# Side-chain replacements in a minibinder against a DUF4019 protein

The target was a DUF4019 domain-containing protein from Pseudomonas.

Target sequence: MKRFAVLWCSLALLSGCDISFNQNTPKVTATDPGTPQQQQQVFDTARAFLALLDAGTAQMTWPAVSPVLQAKTSQQVWVTSLKGLRLGLGSFQKREPVALGFIDQLPDAPAGNYAVIEFASTFAMTTVQEKVILRDDDKHWGIAGYFVHKRVDFADQDKKAP

Starting binder sequence: GEAELVRRIEQLTEALRRYLEARAGGDSEEKIQRNLRNLKRAYRRAYRAYEEYYRARGDKWLKEMVKFFFDIIEDVINQ

Computed backbone of the complex, before any changes:
């Protein structure tokens, strides 16, 4: 019984969506699925943010950034880094959501209601995973982080979570 | 500080743009290699400013987000 369950759990892990190659990047695992309304709000917010980046208008994202991230960085560093990153990735081609979860604690961040949404994304020069972190700031979802990793599909197949 | 980091990132991004345009536009090998050398120099200067900036600060989230920019540029350089 347990050995069959372990085998099925291993297969489910192969379909998981929590991937990380950078040992210095905090691994964020958000297991709370949230409500359908929360899911829709987070999804819409993340896509709107990403659309601004895809259009080459990173400067327009700053008002959407959560106050907790604004307190940690400047608008100039935020915008300049994002513009450089997107030039290096090339033009956007397609994006598919692969995970969404909610969590009330992130490393080195104040307590709050956070969402983590991950996308498998294709750009002209590379294929990446995009991770958008959002925080609910008084009934308004703001951007609390944005991380990009190159995909190494085969090396991380056994780390996928159910 | 921050002004130096921003200036170096802007210079690196411009050097990247010139290299990608030279490579895509069918420019001479000499021009492509000159732009690649300029890109490598801009990368080293920006990476040093990035390390110095975050050595003096504790902003781990931004450090990791900016790290991905450098990782992507390094991949372009090593193609």
């Amino acid at each position: 019984m347990k050995r069959f369950a372990v085998l099925w759990c291993s297969l489910a892990l192969l379909s998981g969506c929590d991937i990380s190659f950078n040992q210095n990047t905090p691994k964020v695992t958000a297991t709370d699925p949230g409500t359908p309304q929360q899911q829709q709000q987070v999804f819409d917010t993340a896509r709107a943010f990403l659309a601004l980046l895809d259009a080459g208008t990173a400067q327009m994202t700053w008002p959407a950034v959560s106050p907790v991230l604004q307190a940690k960085t400047s608008q100039q560093v935020w915008v300049t880094s994002l513009k450089g990153l997107r030039l290096g990735l090339g033009s956007f081609q397609k994006r598919e959501p692969v995970a969404l979860g909610f969590i009330d604690q992130l490393p080195d961040a104040p307590a709050g209601n956070y969402a983590v949404i991950e996308f498998a994304s294709t750009f002209a020069m590379t294929t990446v995973q995009e991770k958008v972190i959002l925080r609910d700031d008084d009934k308004h979802w703001g951007i609390a982080g944005y991380f990009v990793h190159k995909r190494v599909d085969f090396a991380d197949q056994d780390k996928k979570a159910p | 500080g921050e002004a130096e980091l921003v200036r170096r990132i802007e210079q690196l991004t411009e050097a990247l743009r010139r290299y990608l345009e030279a490579r895509a536009g069918g420019d001479s090998e000499e021009k492509i290699q000159r732009n690649l050398r300029n890109l490598k120099r801009a990368y080293r200067r920006a990476y040093r400013a990035y390390e110095e900036y975050y050595r003096a600060r504790g902003d781990k989230w931004l450090k990791e987000m900016v790290k991905f920019f450098f990782d992507i540029i390094e991949d372009v350089i090593n193609q």

All structures and effects on binding were predicted computationally rather than measured.

## Candidate 1

Changing Leu62 to Thr in the starting binder, the first baseline, strengthened the modelled interaction. On binder helix 3, leucine had touched target Thr73, and the smaller, polar threonine reached Lys72 as well. Binder Asp59 also met that lysine, and binder Trp61 gained a hydrogen bond to the target's Ala144 backbone, suggesting a closer local fit. This became the baseline.

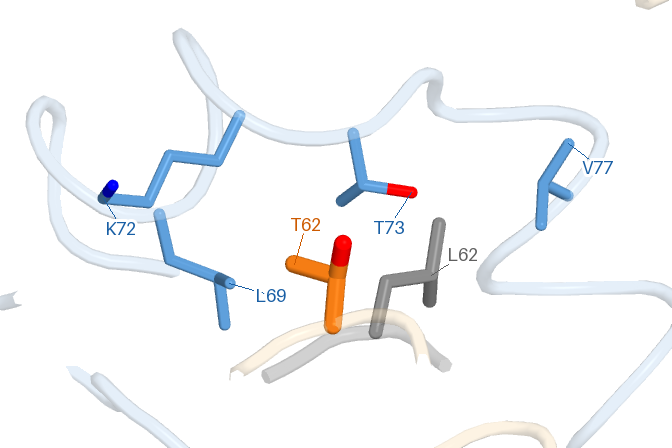
Leu62 to Thr, with the old side chain gray, the new one orange, and target Leu69, Lys72, Thr73 and Val77 blue. These views use one predicted model apiece and draw its polar contacts as dashes; the text goes by what most predictions agree on, which may be fewer bonds.

## Candidate 2

With Met65 to Ala, Phe69 to Trp and Ile72 to Met, the binder was predicted to bind far worse. Met65 had lain against target Leu69, Trp78 and the Gly145–Phe147 strand, whereas alanine only grazed the strand. Trp69 kept its predecessor's partners, Met72 lost target Leu85, and the binder shifted. Emptying a hydrophobic site probably hurt, although these helix 3 replacements were not separated. None was kept.

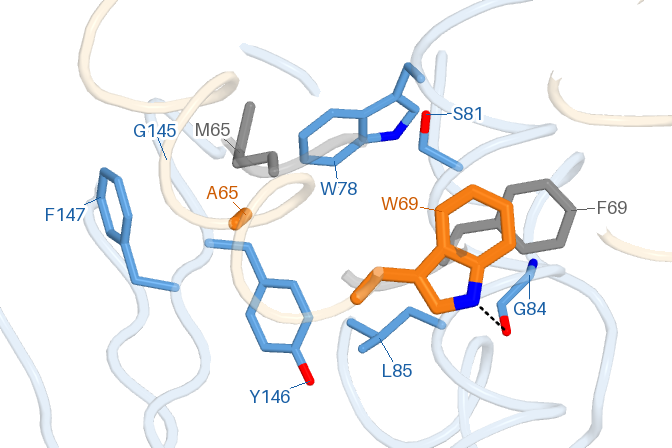
Met65 to Ala and Phe69 to Trp, with target Trp78, Gly84, Leu85, Tyr146 and Phe147.

## Candidate 3

Ile9 to Leu, on binder helix 1, left predicted binding about the same. Isoleucine had touched target Thr80 and Ser81, and leucine retained only Thr80. Either branching pattern seemed acceptable, and the baseline stood.

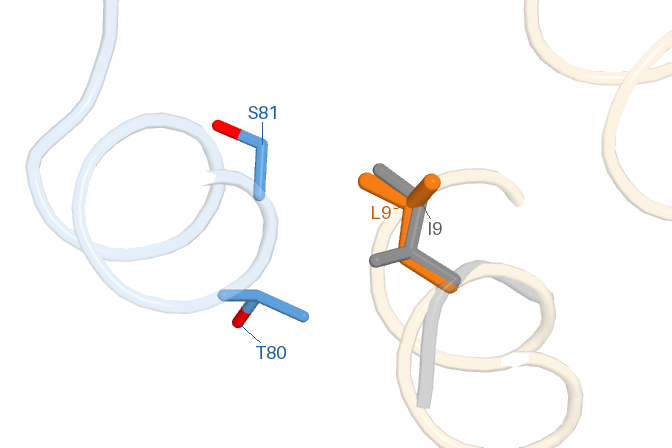
Ile9 to Leu beside target Thr80 and Ser81.

## Candidate 4

The binder with Phe69 to Met outperformed the baseline in silico. The ring had rested on Gly84 and Leu85 of a target helix, and methionine kept both while adding Ser81. A flexible hydrophobic chain may follow this surface better than a rigid ring. Met69 was carried forward.

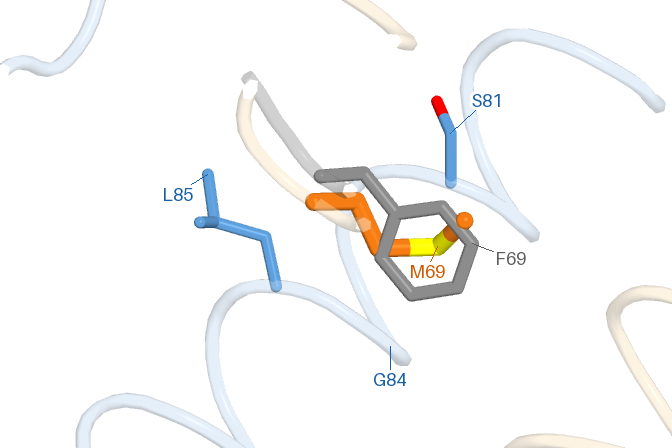
Phe69 to Met against target Ser81, Gly84 and Leu85.

## Candidate 5

Together, Glu2 to Ala, Asp75 to Trp and Val76 to Gln made little difference in silico. Binder Ala2 lost the hydrogen bond to target Ser74. Trp75 traded a salt bridge with target Lys150 for packing against Met125, Thr126 and that lysine, while binder Gln76 hydrogen-bonded to the target's Gly88 backbone. Gains may have offset losses, and the baseline was unchanged.

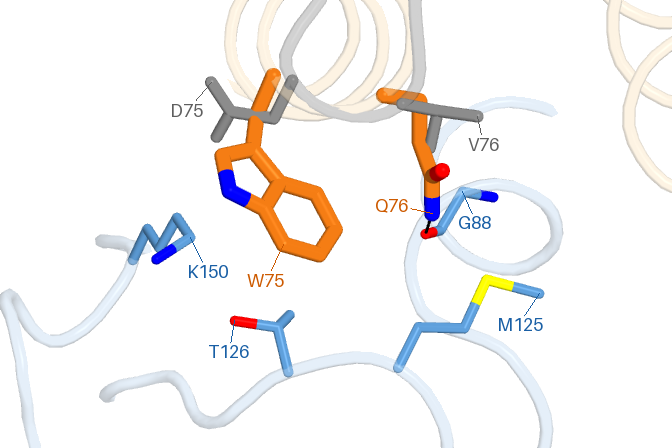
Asp75 to Trp and Val76 to Gln, with target Gly88, Met125, Thr126 and Lys150.

## Candidate 6

The modelled interaction got weaker with Leu20 to Ile, Met65 to Glu and Val66 to Ser. Binder Ile20 lost target Met125, and Ser66 only skimmed target Ser81, where valine had rested. Glu65 hydrogen-bonded to the target's Tyr146 backbone but gave up Leu69 and Trp78. Placing a charge in this hydrophobic site plausibly cost more than the bond returned, though the other replacements may have contributed. All were dropped.

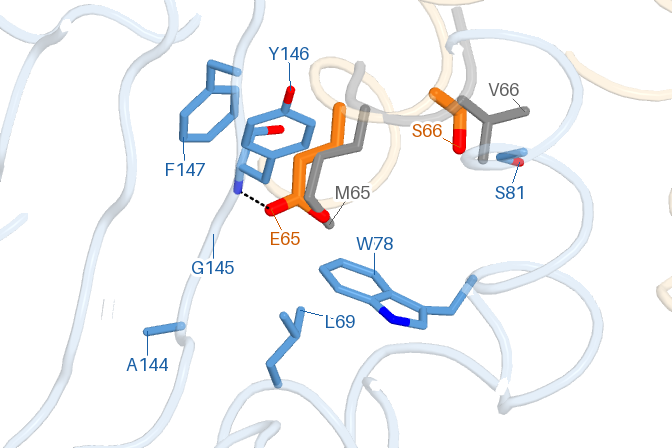
Met65 to Glu and Val66 to Ser, with target Leu69, Trp78, Ser81 and Tyr146.

## Candidate 7

A binder combining Arg57 to Lys, Trp61 to Arg and Phe68 to Gly was predicted to bind better. Lys57, on helix 2, came just within reach of target Lys72. Arg61 kept the hydrogen bond to target Ala144 but shed tryptophan's contacts with Leu106, Ile133 and Phe147. Gly68 gave up phenylalanine's packing along target Phe147–His149, while binder Ile72 gained target Val148.

These contacts, mostly losses, did not explain the improvement, and no single replacement could be credited. All three entered the baseline.

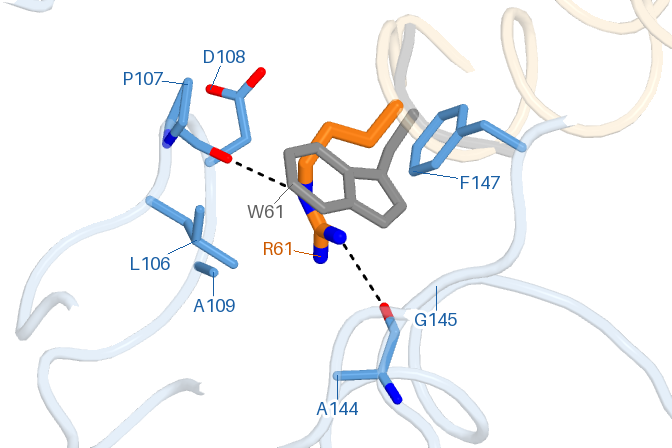
Trp61 to Arg near target Leu106, Asp108, Ala144 and Phe147.

## Candidate 8

The combination of Lys57 to Asp, Met65 to Val and Met69 to Tyr underperformed in silico. Asp57 had no lasting target contact. The shorter Val65 sat against target Trp78, Ser81 and Leu82 without reaching the strand, and Tyr69 lost target Ser81. Losing either methionine's reach could account for the result, and the baseline was retained.

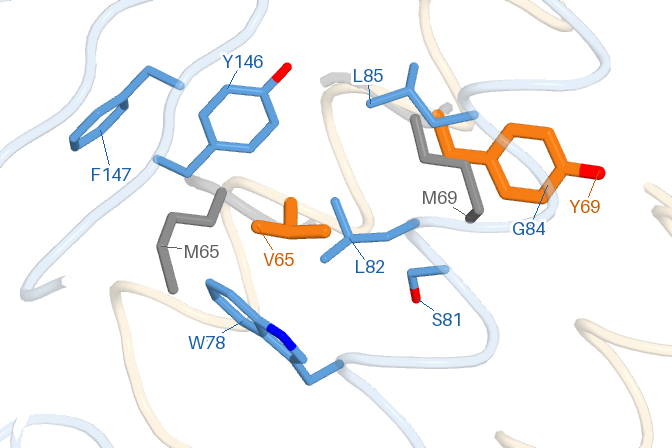
Met65 to Val and Met69 to Tyr, with target Trp78, Ser81, Leu82, Leu85 and Phe147.

## Candidate 9

Predicted binding held level with Arg61 to Phe. The binder exchanged its hydrogen bond to the target's Ala144 backbone for ring contacts with Ile133, Gly145 and Phe147. Polar and hydrophobic contacts appeared to serve similarly here, and Arg61 stayed.

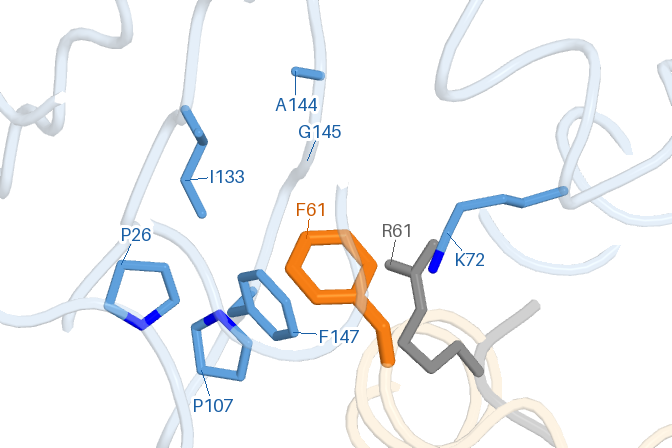
Arg61 to Phe among target Ile133, Ala144, Gly145 and Phe147.

## Candidate 10

Leu16 to Tyr, Tyr54 to Ala and Val76 to Ala weakened the modelled interaction. Binder Tyr16 kept target Leu87 and added Gly88, but Ala54 lost a faint contact with target Val77, and Ala76 no longer reached Gly88. Binder Leu5, Glu10 and Thr13 also lost contacts, so the bulkier tyrosine may have disturbed helix 1, though its effect was not isolated. The candidate was set aside.

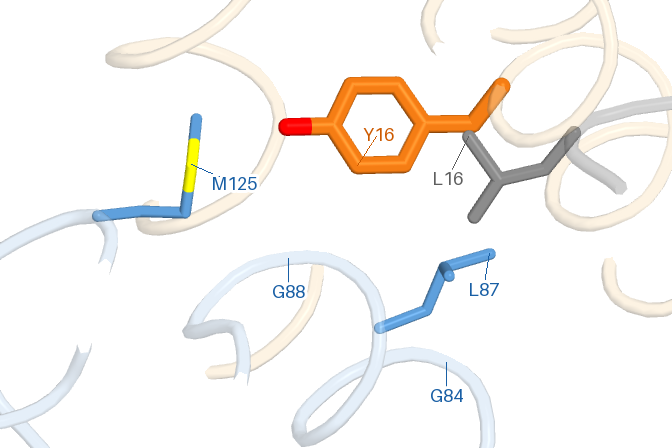
Leu16 to Tyr beside target Gly84, Leu87, Gly88 and Met125.

## Candidate 11

With Glu2 to Lys, Asp59 to Val and Asp75 to Ala, the binder roughly matched the baseline in silico. Lys2 touched target Ser74 without the former hydrogen bond, Val59 in the binder's loop left target Lys72, and Ala75 lost the salt bridge to target Lys150. These acidic side chains thus seemed to contribute little overall. Nothing was carried forward.

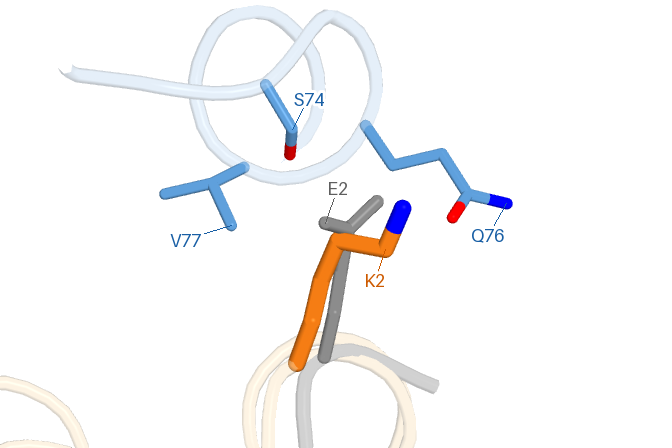
Glu2 to Lys near target Ser74, Gln76 and Val77.

## Candidate 12

Val6 to Ala, Glu64 to Phe and Val66 to Ser gave a binder predicted to bind worse. Ala6 lost target Val77, Ser66 loosened the contact with target Ser81, and Phe64 kept target Phe147 while adding Asn24. Reduced packing from the valines was a plausible cause. Ser66 had also appeared in candidate 6, but never alone. The baseline stood.

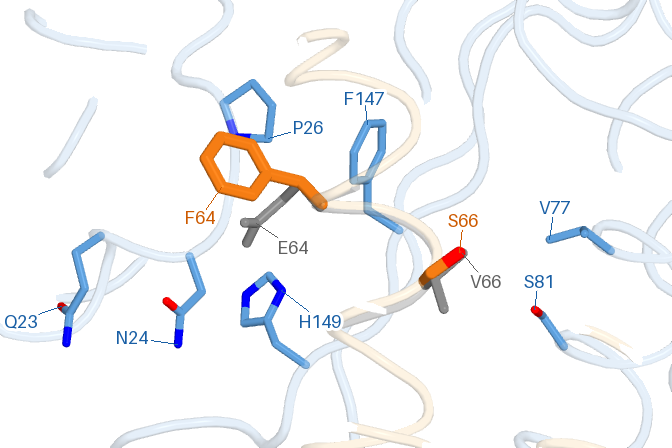
Glu64 to Phe and Val66 to Ser, with target Asn24, Val77, Ser81 and Phe147.

## Candidate 13

The modelled interaction hardly changed with Leu20 to Phe. Like leucine, the ring on binder helix 1 lay against target Leu87 and Met125. The extra bulk seemed tolerated but found no new partner, and it was not adopted.

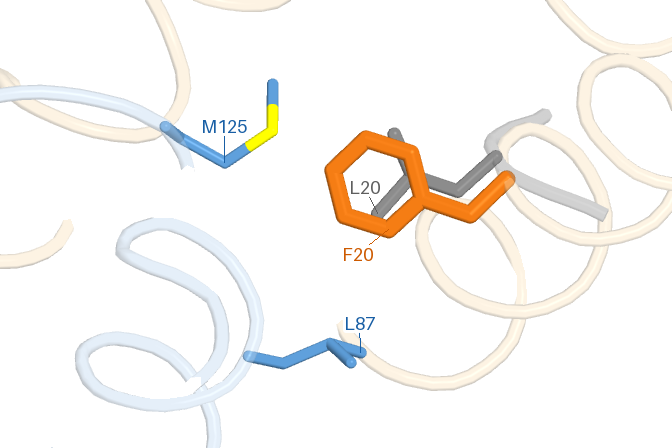
Leu20 to Phe against target Leu87 and Met125.

## Candidate 14

The binder with Leu20 to Met was predicted to bind about as well as the baseline. Methionine also met target Leu87 and Met125, suggesting that this patch accepted several hydrophobic shapes. Leu20 remained.

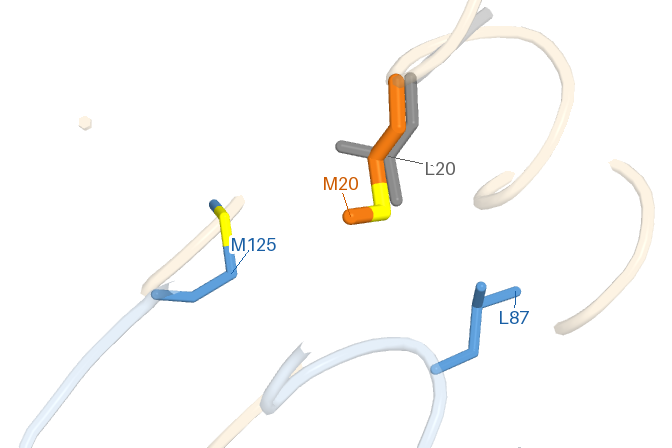
Leu20 to Met beside target Leu87 and Met125.

## Candidate 15

Arg17 to Ile was essentially neutral in silico. Both side chains reached target Leu87 from binder helix 1, so arginine's hydrocarbon stem probably mattered more to that contact than its charge. The baseline kept Arg17.

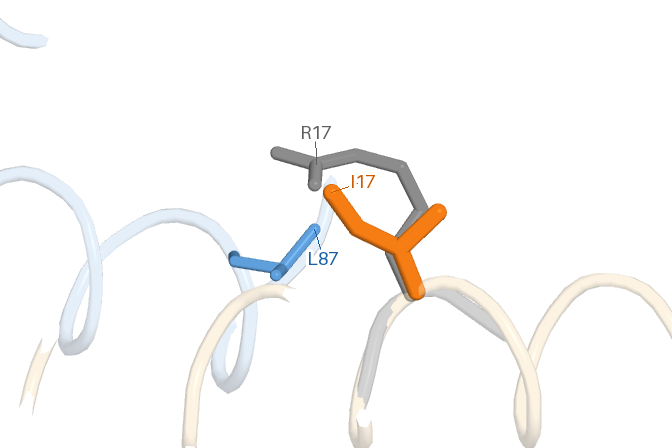
Arg17 to Ile near target Leu87, with the old binder overlaid on the new pose.

## Candidate 16

With Met65 to Trp, the binder underperformed in silico. Tryptophan kept target Trp78 and Phe147 and added Ser81 and Leu82, but lost Leu69, Gly145 and Tyr146. Binder Arg61 also lost its hydrogen bond to target Ala144. This lone replacement suggested that the site needed a slender shape as well as hydrophobicity. Met65 stayed.

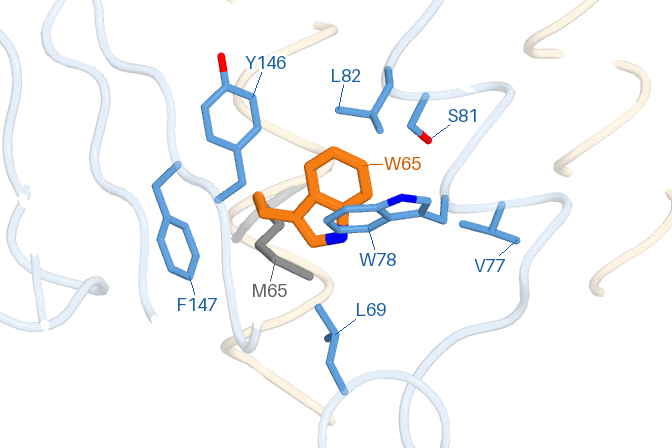
Met65 to Trp among target Leu69, Trp78, Ser81, Leu82, Tyr146 and Phe147.

## The final design

Candidate 7 was the best overall and was predicted to bind far better than the start. It carried Arg57 to Lys, Trp61 to Arg, Leu62 to Thr, Phe68 to Gly and Phe69 to Met.

Final binder sequence: GEAELVRRIEQLTEALRRYLEARAGGDSEEKIQRNLRNLKRAYRRAYRAYEEYYRAKGDKRTKEMVKGMFDIIEDVINQ

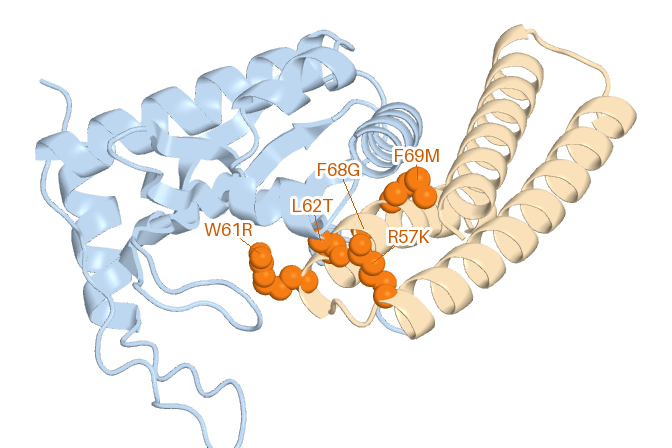
The final complex, with the target pale blue, the binder pale orange and the side chains that differ from the start as orange spheres.

## What the predictions favored

The predictions favored flexible hydrophobic side chains on binder helix 3: Met65 spanning target Leu69, Trp78 and the Gly145–Phe147 strand, and Met69 along target Ser81, Gly84 and Leu85. They preferred the small, polar Thr62 to leucine beside target Lys72. Binder Val66, Ile72 and Val76, with Val6, Ile9 and Leu16 on helix 1, supplied further aliphatic packing along the target's helical face.

Binder position 20 accepted leucine, phenylalanine or methionine, and position 61 took arginine or phenylalanine. The ring at 68 and the acids at 2, 59 and 75 were dispensable in the combinations tried.

The main thing to avoid was replacing binder Met65, since every candidate with a smaller, charged or bulkier residue there underperformed in silico. Trp or Tyr at 69, Ser at 66, Tyr at 16 and Ala at 6 or 76 also looked unfavorable, though each was tried only alongside other replacements.